# Fitting two helices to a thioredoxin surface

This site on a thioredoxin family protein from Poseidonibacter lekithochrous poses a mixed chemical problem. A tryptophan and several aliphatic side chains lie among charged residues and exposed loop backbone, so a binder must cover greasy patches without stranding polar groups. The binder here is a 90-residue minibinder. All structures and binding effects below are computed, and none is an experimental finding.

Target sequence: MFKTIFISLLLISNIFAFEHLNENNFDEKIKKGNTVVKFYATWCDICKETSNNLSKSKIDKDLNLSIYKVDIGEEVYLTKKYDAITIPLFIYFKDGKEIAREDAIKTTEQIEDSFNKYFQ

Starting binder: DEDEDDEPPPGATEDERILFYLRKARDKLGRRLHNLKVLADALAKSDSEAARALAERLEPRVEEIAEEFYGKILEYKEYRREREREKAAQ

The predicted pose of the binder on its target:
């Protein structure tokens, strides 16, 4: 009984975890490959809905996509550098270069469509 | 929605109190800037020339406030790092 509950709790907590980036690791993490960074804030209810829908999205594994998040309240330098005023903000990188950004995505379908659009 | 983190923890130092209120001010202003930018974007897409003219006036104000606000926070973070280096050198 305790083993089953413990394993279930670990699985639940991992479903919604995306790695946070900060000013020290941001450039290294986005430098190679296809990367999406979601800028958000804890006061943003739409950001919570979008994060939930992102975790449910069926992302084509052939895109080889890395997905990260940045808390604009904690990461002031990154927030200023990327002008992340309107959130949630998705910024799309290919080999360290920004290729697109979108600030109105919230549904699972919109997320899947955008990821395919920019990285297919 | 008033919550229990309107005040710093008991026994907080002056520096800890400053950081607490700076964090609160950052969150409140960030929310306001977000809402103003959303408003400006909506006005910019309006069929009304008056609304679009208002957006053109509002957008640079939002950007100016954001630039100053984040710049001041970065200045304070650097001040804190220098103090920490000075303490470590003692």
């Amino acid at each position: 009984m305790f083993k089953t509950i413990f394993i279930s709790l670990l699985l639940i907590s991992n479903i919604f975890a995306f790695e946070h980036l900060n000013e020290n690791n941001f450039d290294e993490k986005i430098k190679k490959g296809n990367t999406v960074v979601k800028f958000y804030a804890t006061w943003c209810d739409i950001c919570k809905e979008t994060s939930n829908n992102l975790s449910k999205s069926k992302i084509d594994k052939d895109l080889n996509l890395s997905i990260y998040k940045v808390d604009i309240g904690e990461e002031v330098y990154l927030t200023k550098k990327y002008d992340a005023i309107t959130i949630p903000l998705f910024i799309y990188f290919k080999d360290g270069k920004e290729i697109a950004r979108e600030d109105a995505i919230k549904t699972t379908e919109q997320i899947e469509d955008s990821f395919n659009k920019y990285f297919q | 929605d008033e919550d229990e983190d309107d005040e710093p923890p008991p026994g907080a130092t002056e520096d800890e109190r400053i950081l607490f209120y700076l964090r609160k001010a950052r969150d409140k202003l960030g929310r306001r800037l977000h809402n103003l930018k959303v408003l400006a974007d909506a006005l910019a897409k309006s069929d009304s020339e008056a609304a679009r003219a208002l957006a053109e006036r509002l957008e640079p104000r939002v950007e100016e406030i954001a630039e100053e606000f984040y710049g001041k926070i970065l200045e304070y973070k650097e001040y804190r790092r220098e103090r920490e280096r000075e303490k470590a050198a003692q």

Initially, binder helix 1 runs past target G73, W43 and the I85–I87 loop, with binder H34 against that loop and the tryptophan. Helix 2 covers target V76, T79 and K80. Each step alters the parent, meaning the best design so far. Residues belong to the binder unless labelled as the target's.

## Helix 1 and the target loops

Step 1 combines R26S, V38S and E67Y. In the parent, R26 hydrogen-bonds to the backbone of target G73, V38 grazes target T86, and E67 forms a salt bridge with target K80. The mutant looks like a large step backward in predicted binding, with no reliable docking. Serine probably lacks arginine's reach and tyrosine lacks glutamate's charge, but the effects cannot be separated.

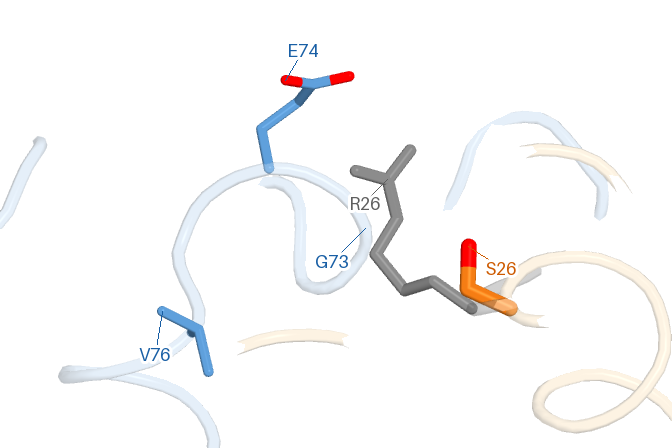
R26S near target G73, E74 and V76, with the old side chain gray, the new one orange and target residues blue. Each close-up shows one of several predicted models, with close polar atoms joined by dashes; the text goes by what most predictions agree on, which may be fewer bonds.

Step 2 makes D27S, R31P and L33N. D27 and R31 lie against target W43, R31 also bonding to its backbone, while L33 brushes target I85. Predicted binding is far worse than the parent's, and no dependable pose emerges. Proline within helix 1 is a likely culprit, since it cannot donate a helical backbone hydrogen bond.

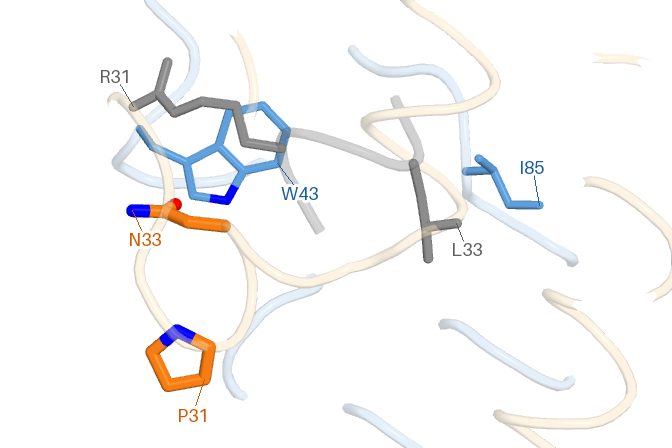
R31P and L33N overlaid on the parent's pose, beside target W43 and I85.

## The margins of the interface

Step 3 introduces K24R, E49P and E75D, at positions with no lasting target contact. Relative to the parent, predicted affinity is raised, and this variant becomes the parent.

The binder shifts, bringing D75 against target V76. R23 now pairs with target E74 and bonds to the backbone of target G73, while R26 gains a bond to the backbone of target I72. R26 stops packing on target G73, D27 loosens from target W43, and E63 is no longer close to the like-charged target D83. R24 and P49 remain off the interface. The benefit may come from the new seating, but no single change can claim it.

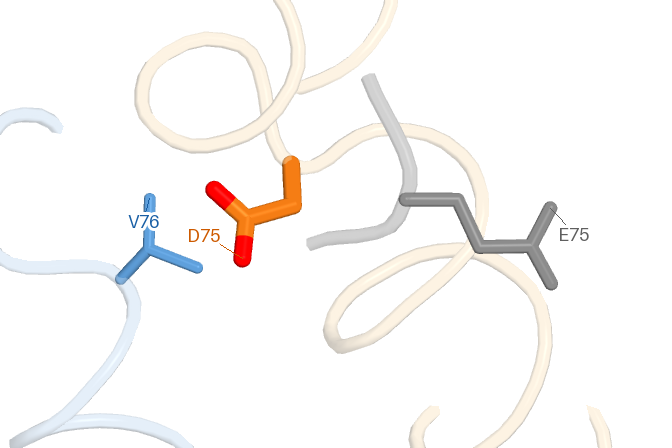
E75D beside target V76, with the earlier binder overlaid on the variant's pose.

## Around the tryptophan and the glycine loop

Step 4 pairs D27E with R31Y. D27 now only skims target W43 and G73, while R31 still packs against the tryptophan and bonds to its backbone. The pair pushes predicted binding sharply downward, leaving the placement uncertain. Two bulkier replacements may crowd the indole ring.

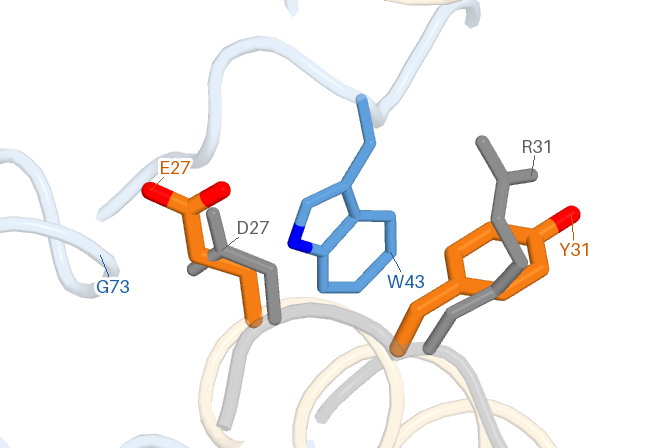
R31Y and D27E overlaid on the parent's pose, near target W43 and G73.

Step 5 tries R23V and R31D, replacing the arginine that engages target G73 and E74 and the one on target W43. The prediction is strongly unfavorable, with no convincing complex. Valine cannot keep the salt bridge, and aspartate offers the indole little nonpolar surface; either could contribute.

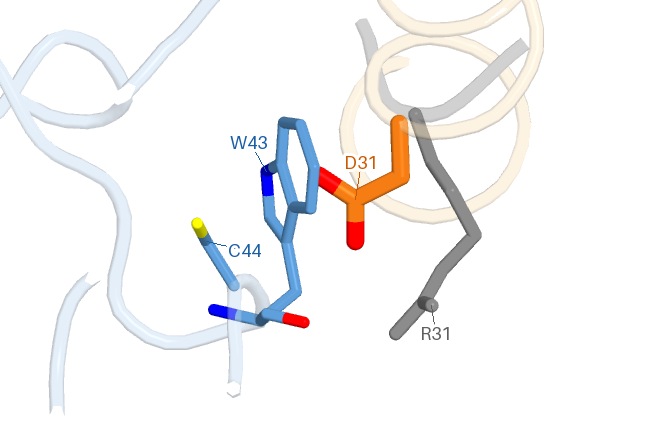
R31D overlaid on the parent's pose, beside target W43 and C44.

Step 6 combines R26L, D27G and Y70W. R26 bonds to the backbone of target I72 and G73 and rests on target V76. D27 lightly touches target W43 and G73, and Y70 lies on target I85. In the model, this looks like a major setback, without a settled pose. Leucine cannot make those hydrogen bonds, glycine tends to loosen helices, and tryptophan needs more room.

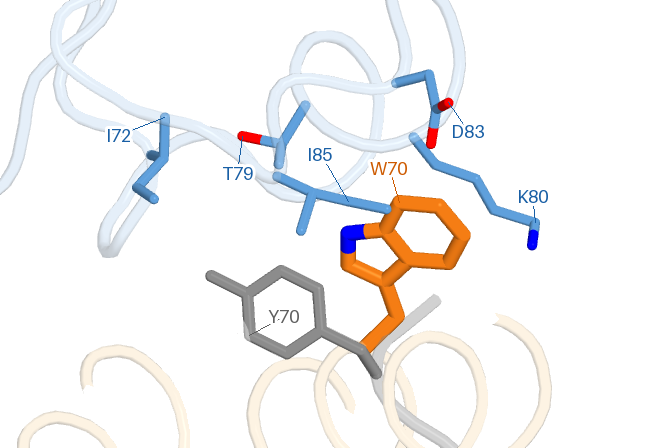
Y70W among target I72, T79, K80, D83 and I85.

## Helix 2 and the target's central patch

Step 7 makes D27Y, E67I and Y70F. D27 is at the edge of target W43, E67 has no stable partner in this parent, and Y70 contacts target I85. Computed binding falls far below the parent's, and the binder finds no trustworthy position. The parent's contacts do little to explain this, though a large ring at position 27 may fit poorly.

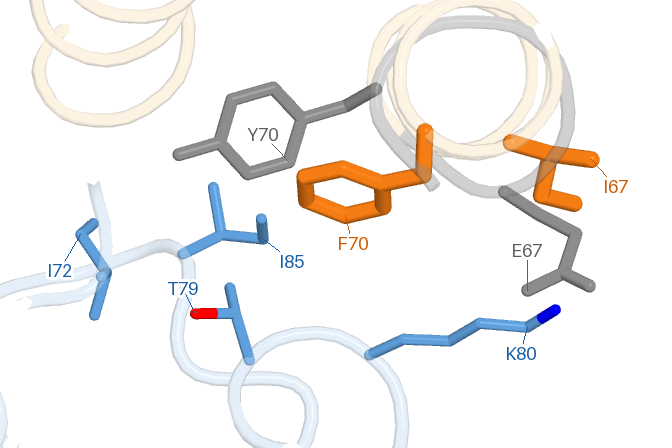
Y70F and E67I overlaid on the parent's pose, near target I72, T79, K80 and I85.

Step 8 introduces R61E and F69Y, neither position having a persistent target contact. Predicted affinity is greatly raised, and both changes pass into the new parent.

E61 stays off the target, and Y69 just reaches target W43, I72 and G73. The pose moves again: R26 packs on target G73 and pairs with target E74, and D27 returns to target W43. R23 gives up its hydrogen bond and salt bridge, and R26 its bond to target I72. The added hydroxyl may suit this partly polar pocket, but such light contact does not explain so large a gain, and R61E may contribute.

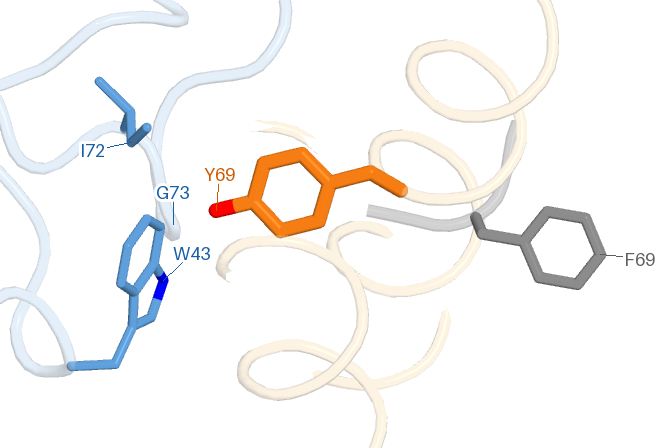
F69Y near target W43, I72 and G73, with the earlier binder overlaid on the variant's pose.

Step 9 pairs E67D with I73Q. In this parent, E67 bridges to target K80, and I73 sits against target G73, E74 and V76. These changes drive expected binding steeply down. D67 loses the bridge, presumably being too short. Q73 keeps target V76 and bonds to the backbone of target I72, but K77 loses its hold on target E74. One new hydrogen bond apparently cannot repay these losses.

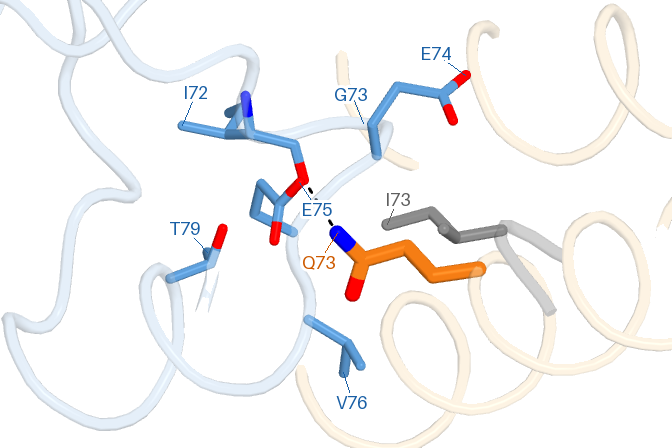
I73Q among target I72, G73, E74, E75, V76 and T79.

Step 10 tries E67R and L74I, replacing the partners of target K80 and V76, respectively. The modelled effect is highly unfavorable. Neither new residue keeps a regular contact, although K37 and V38 gain target T86, and Y69 bonds to the backbone of target I72. Arginine likely repels the lysine, and isoleucine's branching may cost it leucine's reach.

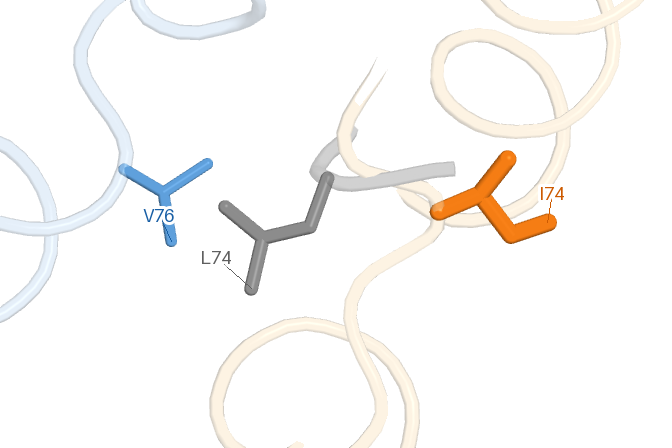
L74I beside target V76.

## Across both helices

Step 11 combines R26H, D27E and E67W. The old residues engage target G73 and E74, target W43, and target K80, respectively. The mutant looks far weaker in prediction and has no credible pose. Histidine is shorter than arginine and mostly neutral, and tryptophan is uncharged, so both salt bridges are probably forfeited.

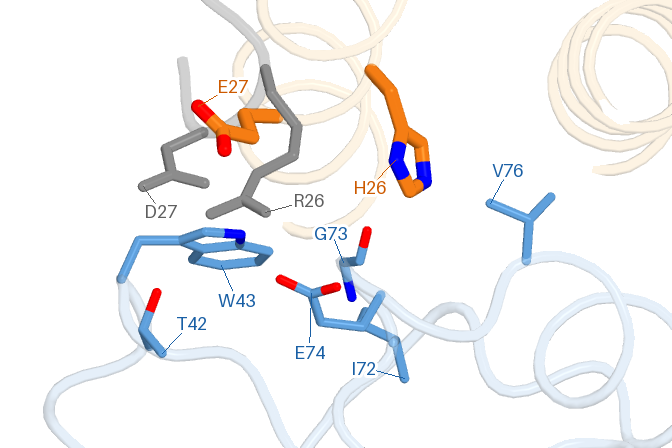
R26H and D27E near target T42, W43, I72, G73, E74 and V76.

Step 12 makes D27E, E67D and Y70I. D27 lies on target W43, E67 pairs with target K80, and Y70 spans target V76, T79 and K80. Binding is predicted to be much poorer than the parent's, with the docking unresolved. Even with the charges preserved, altered reach may matter, and isoleucine cannot match the ring's broad coverage.

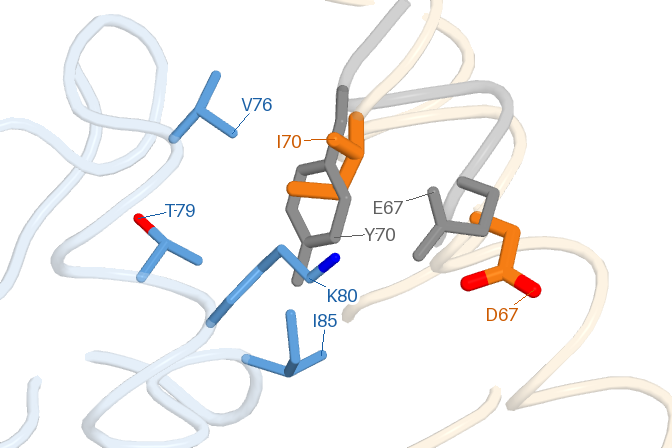
Y70I and E67D near target V76, T79, K80 and I85.

Step 13 introduces E2D, Y69F and Y70F. E2 grazes target K48, Y69 skims target W43, I72 and G73, and Y70 covers target V76, T79 and K80. Computed affinity is greatly lowered.

D2 loses its contact, F69 drifts toward target V76 and T79, and F70 keeps its packing and adds target I85. As the pose shifts, R23 pairs with target D71 and E74, but R26 and E67 lose their salt bridges. One or both hydroxyls may help set the binder's position, consistent with step 8, though neither is tested alone.

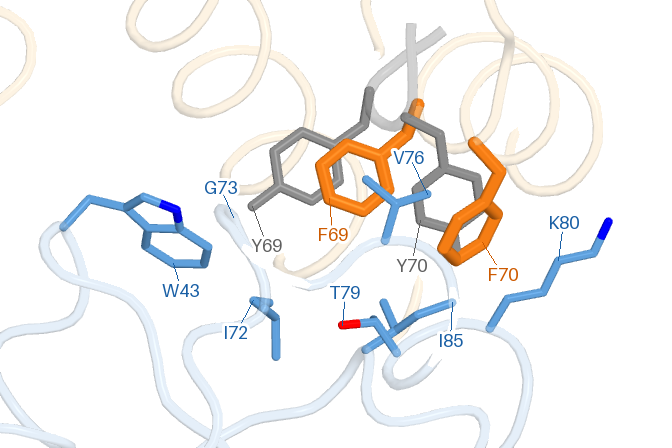
Y70F and Y69F among target W43, I72, G73, V76, T79, K80 and I85.

## The acidic edge and the isoleucine loop

Step 14 pairs E2M with K77L. E2 is in faint contact with target K48, while K77 lies along target E74 and bonds to its backbone. The pair sends predicted binding far downward, and no reliable arrangement remains. Leucine's inability to donate that bond is a plausible cause.

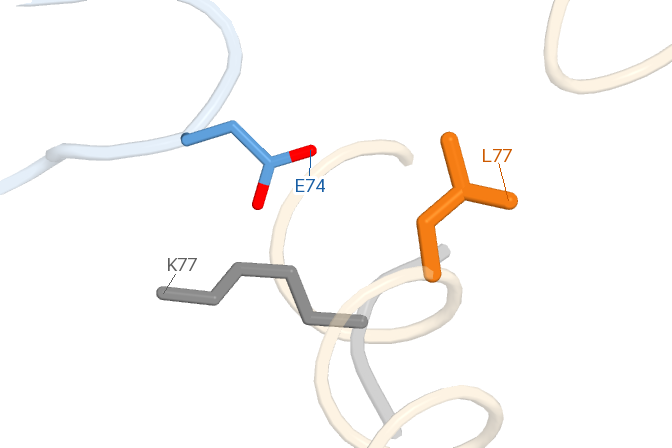
K77L overlaid on the parent's pose, beside target E74.

Step 15 tries L33D, K37L and Y70W. L33 and K37 both rest on target I85, and Y70 on target V76, T79 and K80. The predicted effect is severely unfavorable, with no well-defined complex. A carboxylate against isoleucine is probably costly, and the larger ring may add crowding.

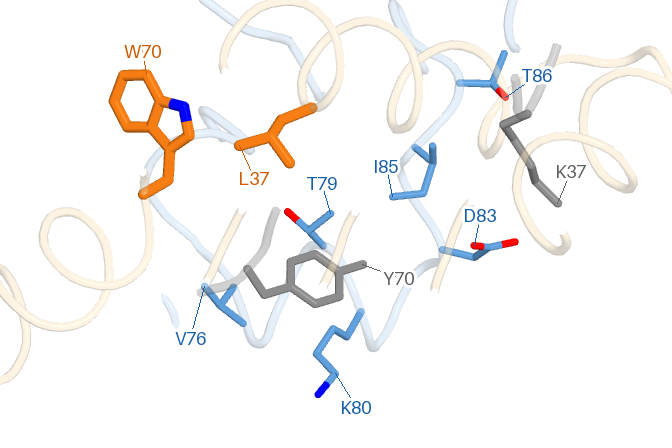
Y70W and K37L overlaid on the parent's pose, near target V76, T79, K80, D83, I85 and T86.

Step 16 makes R31A and L33M, where the parent packs on target W43 and I85, respectively. In predicted binding, this looks like a wash, so the parent stays. Both replacements keep those contacts, while Y69 packs on target W43 and hydrogen-bonds to it and to the backbone of target G73. Arginine thus seems dispensable at position 31 in this setting. The earlier losses there may reflect unsuitable replacements or their companion changes.

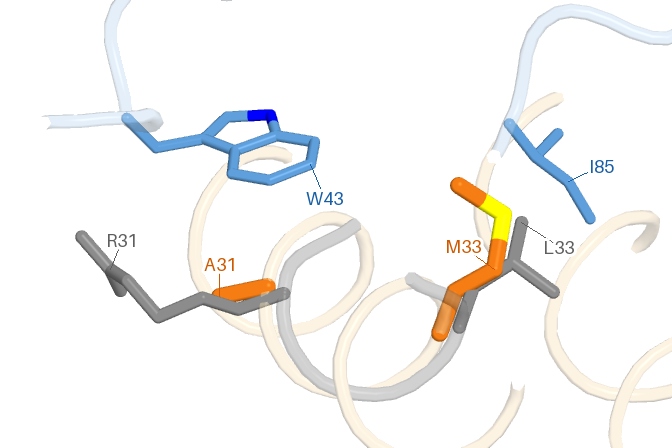
R31A and L33M beside target W43 and I85.

## What this surface asks of a binder

The best design comes from step 8 and carries K24R, E49P, R61E, F69Y and E75D. It is predicted to bind far better than the start, with a confidently modelled interface.

Final binder: DEDEDDEPPPGATEDERILFYLRRARDKLGRRLHNLKVLADALAKSDSPAARALAERLEPEVEEIAEEYYGKILDYKEYRREREREKAAQ

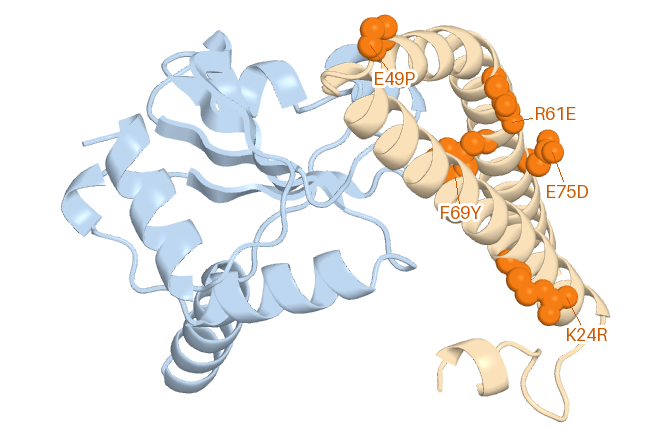
The final complex, with the target pale blue, the binder pale orange and side chains that differ from the start as orange spheres.

On helix 1, the predictions favor a long hydrogen-bond donor with positive charge, R26, at target G73 and E74, and the compact D27 beside target W43. H34 packs on that tryptophan and bonds to the backbone of target I85 and I87, though it is never varied. Target I85 takes nonpolar contact from leucine or methionine at position 33 and from K37. Position 31 accepts arginine or, alongside M33, alanine.

On helix 2, they favor tyrosines at 69 and 70, aliphatic I73 and L74 over target V76, and glutamate at 67 to reach target K80. Cationic K77 and R80 attend target E74.

They weigh against helix breakers in helix 1, bulk at position 27, charge against target I85, and shortening or neutralizing the salt-bridge partners. Because every step bundles changes, these preferences are inferences. Both predicted gains come from altering residues outside the existing contacts and are accompanied by a shift of the whole binder.